Mutational analysis of a nanobody designed against archaeal ribonuclease P protein component 1

Target sequence: MITADNIVSHEFIGLHTEIIQSTNPQVVGLNGRIINETKSMFSINTEKGVKSIAKSTNSWKFSIGGKEIVIAGSKITKRPFDRIGGKA

Starting nanobody (VHH) sequence: QVQLVESGGGLVQAGGSLRLSCAASGSDISTANIGWYRQAPGKQRELVAAITGLGIRHYADSVKGRFTISRGNAKNTVYLQMNSLSVEDTAVYYCAAQDLDPGIMIRSAEDMNYWGQGTQVTVSS

In silico complex, binder last:
């Protein structure tokens, strides 16, 4: 079960997301399915093509477990291996 | 115990403006996720605007561009500026707080930890 307590440990590949706030206003509203993740970036499959977007400069909306969750990108900037494994 | 008190509601003509305040006592809400919800007669309570503990703001589509949520850091208070009001904005408005990591907000009303008593906003045509 995905909860607020464990969301930052969740694997994000395969999830749909939307940018709801950004330091770059032009990317607000960008949405799609995450197809790859690195320490600092999401690769997002959008209707206009695949975009590589920095995590930390954006706030991300997810629909997980039937709930809408907003996450500051600074909370998910660890490498997927380190984040999912619970390492600092 | 945390107590949230809304104020600033009242009667206003369509096209007018109101500013709602949510003041907290009993605990500091400066880093809490805060949401404004409203409930019109016969309808379910709906999220209007929210601000996370890190200052990230988000709005319902129906109020986007007309309403602004802000935080009064020194006053333990959150505000909702409501402009270009219409009769469809008539509702009881509630302030709610969520006790989570400041960078993570769950937007459902069921996940709010504290609620105010509500303030009536009535928009006349």
């Amino acid at each position: 079960m995905i909860t607020a307590d464990n969301i930052v440990s969740h694997e994000f590949i395969g999830l749909h997301t939307e940018i709801i706030q950004s330091t770059n206003p032009q990317v607000v509203g960008l949405n799609g399915r995450i197809i790859n993740e690195t320490k600092s970036m999401f690769s997002i499959n959008t209707e206009k093509g695949v975009k590589s977007i920095a995590k930390s400069t954006n706030s991300w909306k997810f629909s997980i477990g039937g709930k809408e969750i907003v996450i500051a990108g600074s909370k998910i900037t660890k490498r997927p291996f380190d984040r999912i494994g619970g390492k600092a | 115990q945390v107590q949230l008190v809304e104020s600033g509601g009242g009667l206003v003509q369509a096209g007018g403006s109101l500013r709602l305040s949510c003041a907290a006592s009993g605990s500091d809400i400066s880093t809490a996720n805060i949401g404004w919800y409203r409930q019109a007669p016969g309808k379910q309570r709906e999220l209007v605007a929210a601000i996370t503990g890190l200052g990230i703001r988000h709005y319902a589509d129906s109020v986007k561009g007309r309403f602004t949520i802000s935080r009064g850091n020194a006053k333990n208070t959150v505000y909702l500026q409501m402009n270009s009001l219409s009769v469809e904005d008539t509702a009881v408005y509630y302030c709610a707080a969520q006790d989570l990591d400041p960078g993570i907000m769950i937007r459902s009303a069921e996940d709010m930890n504290y609620w105010g008593q509500g303030t009536q906003v009535t928009v006349s045509s």

In the starting model, the nanobody's CDR3 ran along a target strand, with Gly103, Met105 and Arg107 forming backbone hydrogen bonds to target Ala72, Val70 and Glu68, respectively. Salt bridges to target Lys67 and Lys75 flanked this pairing, and CDR2 lay against target Ile20, Gln21 and Ser59. All structures, and all gains, losses and neutral effects, were computed rather than measured. Numbering is sequential along each chain, and residues belong to the nanobody unless assigned to the target.

1. The first candidate was I104T+R107W. Ile104 had loosely contacted target Ala4, Ile7, Val8 and Ile69 to Ile71. Arg107 had formed a salt bridge with target Glu68, lying against target Val70 and near target Lys61. Predicted affinity worsened greatly. The complex could not be modelled reliably, and neither mutation could be blamed individually.

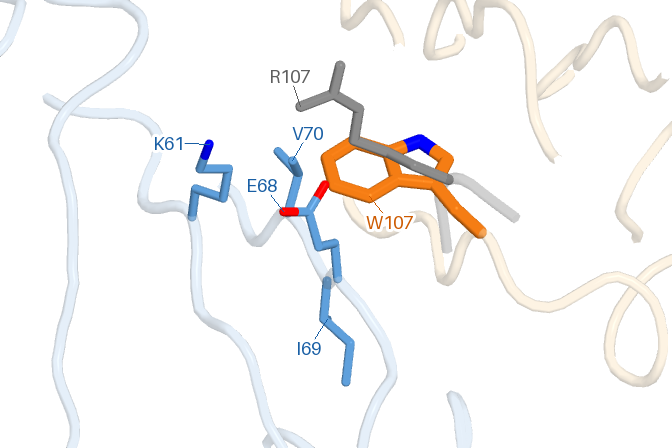
R107W with target Lys61, Glu68 and Val70, showing the old side chain in gray, the new one in orange and target residues in blue. Only one of the repeated predictions is pictured each time, with dashes for its possible hydrogen bonds; the discussion ignores those that don't recur across predictions.

2. L100Y+D111I replaced a leucine that rested on target Ala4 and an aspartate paired with target Lys67. All told, this candidate was predicted to bind far more weakly. No dependable binding geometry emerged. Loss of the salt bridge, the bulk of tyrosine, or both may have contributed.

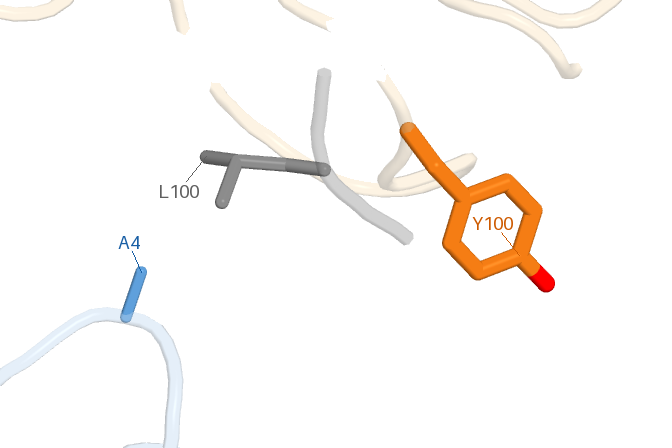
L100Y overlaid on the earlier pose, with target Ala4.

3. I104L altered only the side chain that lightly touched the hydrophobic patch around target Ile7 and Ile71. Its computed effect on binding, judged against the working design, was a large reduction. The nanobody's placement became uncertain. Because leucine is an isomer of isoleucine, shape probably mattered here beyond hydrophobicity.

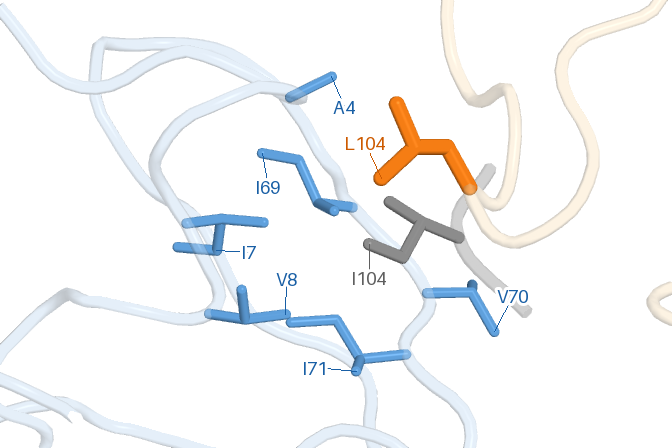
I104L overlaid on the earlier pose, with target Ala4, Ile7, Val8 and Ile69 to Ile71.

4. M105Y changed a residue that held target Val70 through its backbone. Relative to the working design, the modelled interaction was neither stronger nor weaker, and the mutation was not kept. Tyr105 retained the hydrogen bond and added packing against target Val70, while Ser108 met target Lys67. These gains may have been offset in CDR2, where Ile56 left target Ser59 and Ala72, and Arg57 lost its bond to target Gln21.

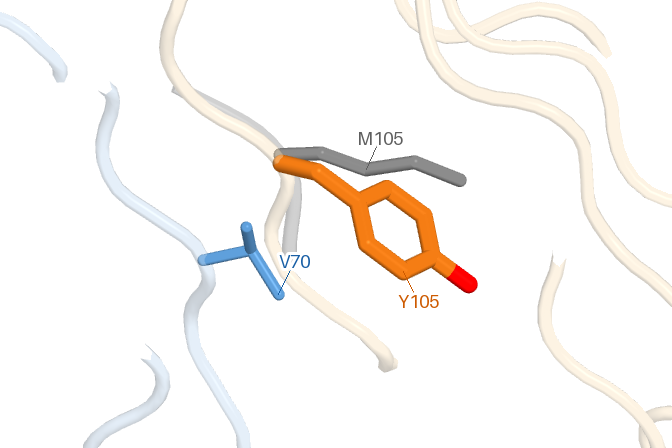
M105Y with target Val70.

5. G103I added a side chain to the glycine whose backbone bonded to target Ala72. With this mutation, binding was expected to be much poorer. No reliable complex was obtained, possibly because the close approach of the two backbones left little room for a side chain.

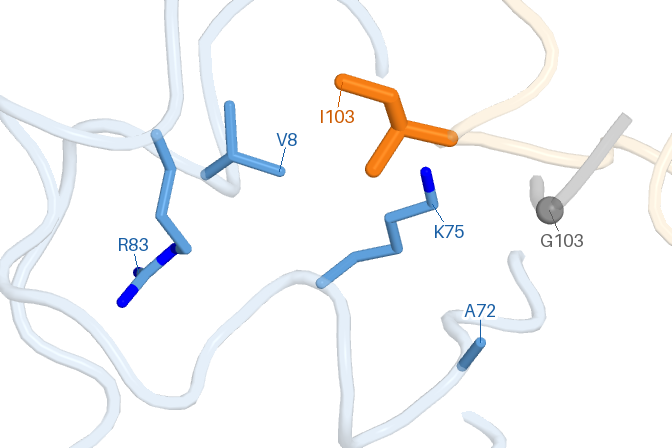
G103I with target Val8, Ala72, Lys75 and Arg83.

6. M105I placed a β-branched residue at the position bonded to target Val70. Predicted affinity fell sharply. The new contacts could not be established, but branching next to the backbone may have crowded the pairing in a way that methionine and tyrosine did not.

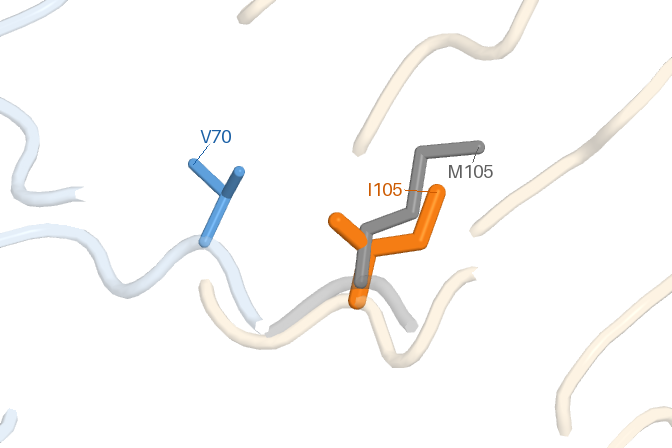
M105I with target Val70.

7. M105T put a smaller, polar residue opposite target Val70. Overall, the candidate was computed to bind far more weakly. It too lacked a trustworthy pose. Threonine shares isoleucine's branching, which suggested a local steric problem, even though such residues usually suit strands.

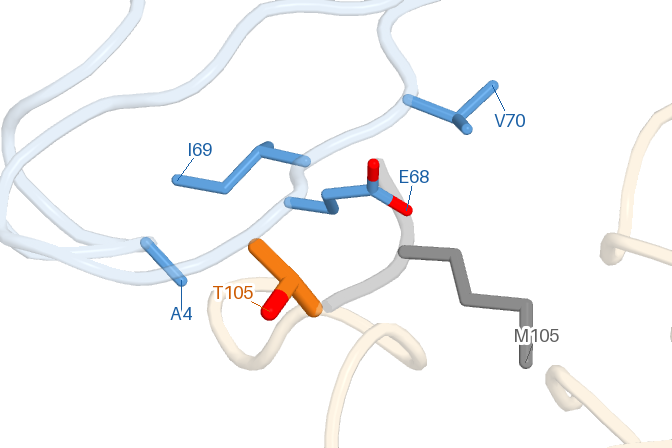
M105T overlaid on the earlier pose, with target Ala4 and Glu68 to Val70.

8. G103Q gave the backbone partner of target Ala72 a flexible, polar side chain. The predicted effect, compared with the working design, was a reduction in binding, though a smaller one than with isoleucine. The pose was again uncertain, and flexibility may have relieved only part of the crowding.

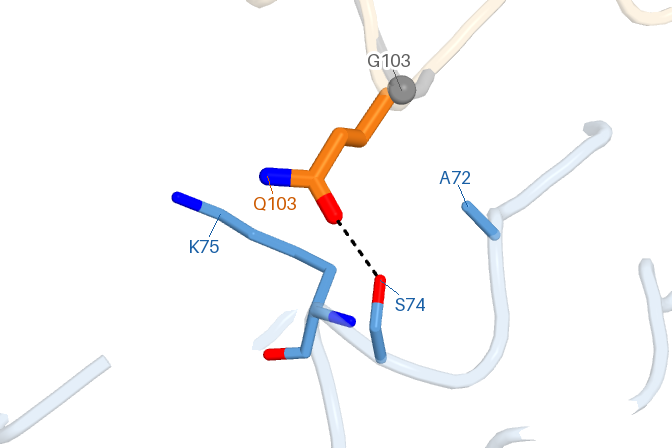
G103Q with target Ala72, Ser74 and Lys75.

9. D111G removed the carboxylate that paired with target Lys67. Relative to the working design, it weakened the modelled interaction. No convincing complex was found. The lost salt bridge was a likely cause, although glycine could also have loosened the loop.

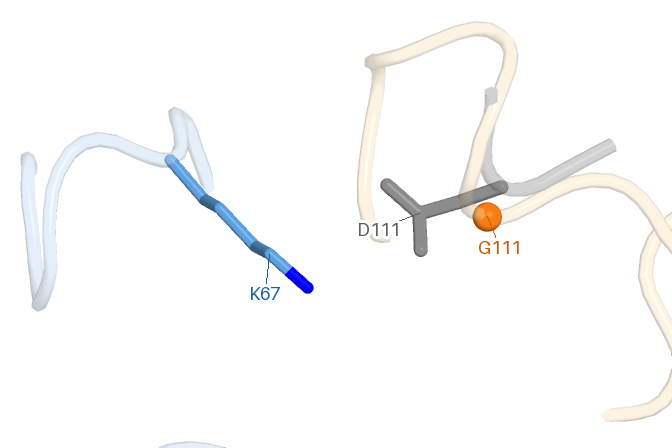
D111G with target Lys67.

10. G55A+M105F changed a CDR2 glycine that grazed target Gln21, along with the methionine bonded to target Val70. Binding was expected to be comparable, and the starting sequence remained the working design. Ala55 stayed peripheral, while Phe105 kept the backbone bond and leaned on target Val70, as tyrosine had. His58 gained a hydrogen bond to target Glu68, and Arg107 no longer lay near target Lys61. Both lost their packing against target Val70, so the changes may have cancelled.

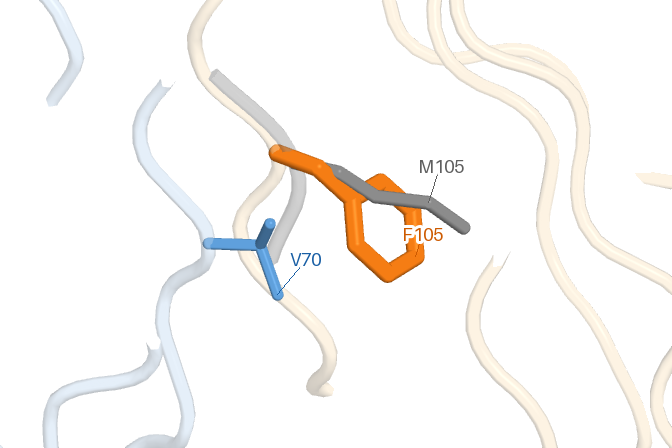
M105F with target Val70.

11. G55D introduced a negative charge where glycine had scarcely reached target Gln21. Predicted affinity improved, and this candidate became the working design. Asp55 made the same marginal contact, so the contacts did not explain the gain.

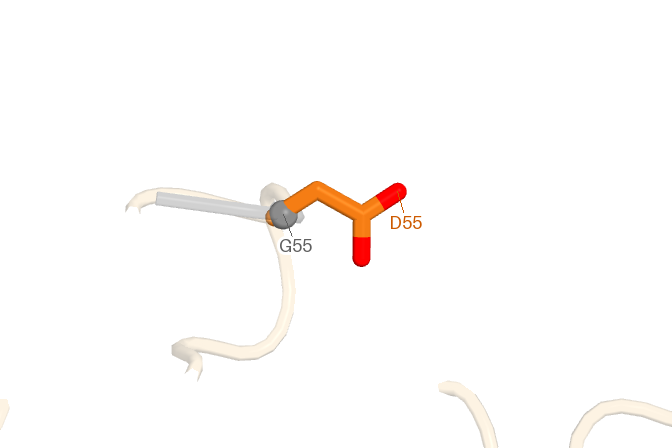
G55D, with no target residue close enough to be drawn.

12. G103L+R107K altered the glycine bonded to target Ala72 and the arginine that formed a salt bridge with target Glu68. Taken together, the mutations were predicted to weaken binding greatly. The binding mode was unresolved. Earlier results at position 103 made leucine a plausible cause, but its effect was not separated from that of lysine.

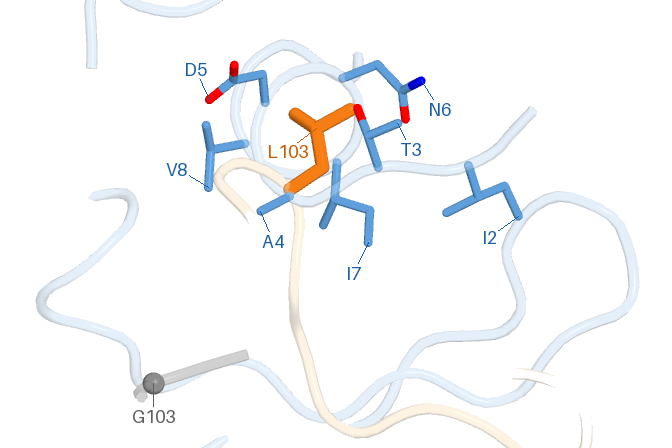
G103L overlaid on the earlier pose, with target Ile2 to Val8.

13. S108N lengthened a side chain that had only brushed target Lys67. Its computed effect, judged against the working design, was neutral, and serine was retained. Asn108 lay against target Lys67 and hydrogen-bonded to the backbone of target Gly66 and Glu68. These bonds may merely have replaced bonds to water.

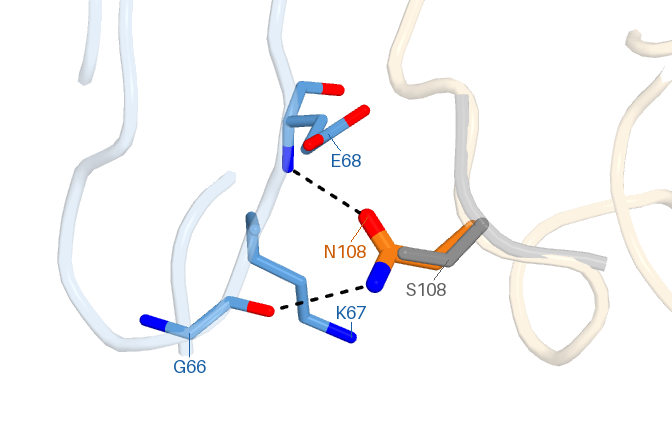
S108N with target Gly66, Lys67 and Glu68.

14. I56W enlarged a CDR2 residue seated against target Ile20, Gln21, Ser59 and Ala72. Compared with the working design, the predicted interaction was weaker. Trp56 kept target Gln21 and Ser59 and reached target Asn58, but lost target Ile20 and Ala72. The indole was probably too large for the original site.

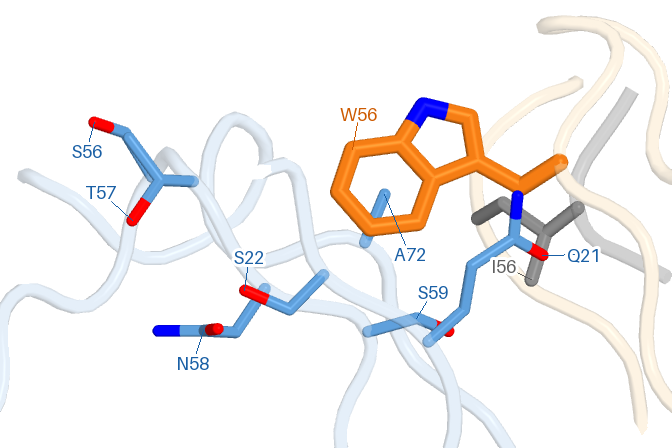
I56W with nearby target residues, including Gln21, Asn58, Ser59 and Ala72.

15. T31N+I56T changed a CDR1 threonine that had no persistent target contact, together with the same CDR2 isoleucine. With both mutations made, binding was expected to be better, and they joined G55D in the working design. Asn31 also lacked a stable contact. Thr56 packed against target Ile20, Gln21 and Ser59 and hydrogen-bonded to that serine. A small hydroxyl-bearing residue plausibly suited this partly polar patch, although neither mutation was tested alone.

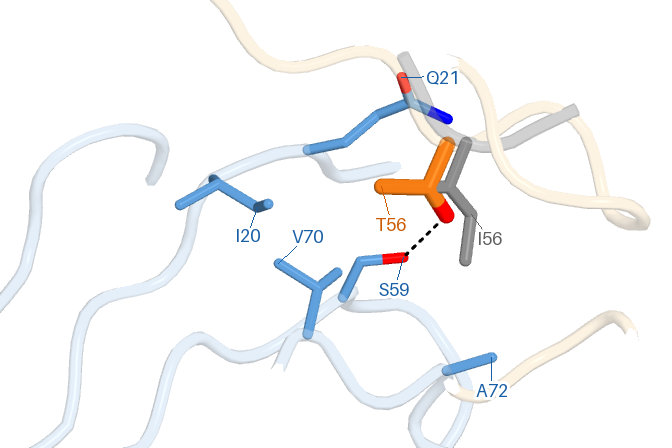
I56T with target Ile20, Gln21, Ser59, Val70 and Ala72.

16. R107L removed a positive charge that had paired with target Glu68 while lying close to target Lys61. Relative to the working design, it strengthened the modelled interaction and was kept. Leu107 preserved the backbone bond and the packing against target Glu68 and Val70. Thr56 now also touched target Val70, and His58 settled against target Lys61. Relief of charge repulsion and the added packing apparently outweighed the lost salt bridge.

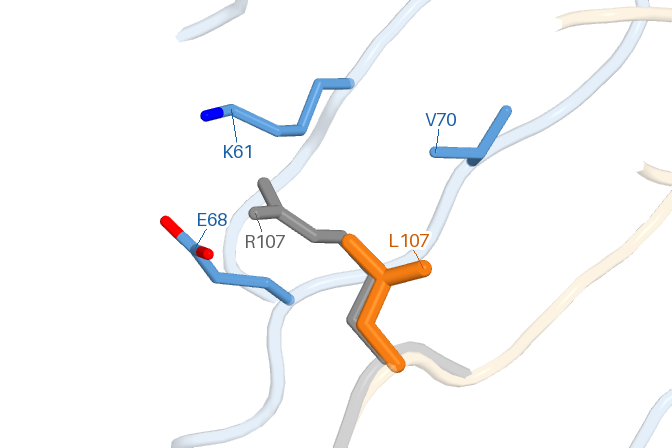
R107L with target Lys61, Glu68 and Val70.

The best design overall was T31N+G55D+I56T+R107L. It was predicted to bind far better than the starting nanobody, and its interface was modelled with confidence.

Final sequence: QVQLVESGGGLVQAGGSLRLSCAASGSDISNANIGWYRQAPGKQRELVAAITGLDTRHYADSVKGRFTISRGNAKNTVYLQMNSLSVEDTAVYYCAAQDLDPGIMILSAEDMNYWGQGTQVTVSS

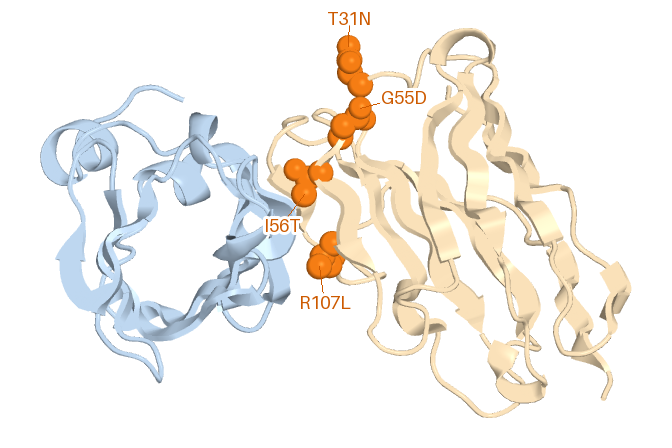
The final complex, with the target in pale blue, the nanobody in pale orange and side chains that differ from the start as orange spheres.

The predictions favored a CDR3 that paired with the target strand from Glu68 to Ala72 through the backbone of nanobody positions 103, 105 and 107. The preferred residues were glycine at 103, methionine or an aromatic residue at 105, and uncharged leucine at 107. Isoleucine suited position 104, where it packed against target Ala4, Ile7, Ile71 and Lys75 in the final model. Acidic side chains flanked the pairing, with Asp101 meeting target Lys75, and Glu110 and Asp111 meeting target Lys67. In CDR2, the predictions favored Asp55, whose backbone bonded to target Gln21 in the final model, and a compact Thr56, tested only alongside Asn31. They argued against bulky side chains at 103, leucine at 104, β-branching at 105, tryptophan at 56 and loss of the carboxylate at 111.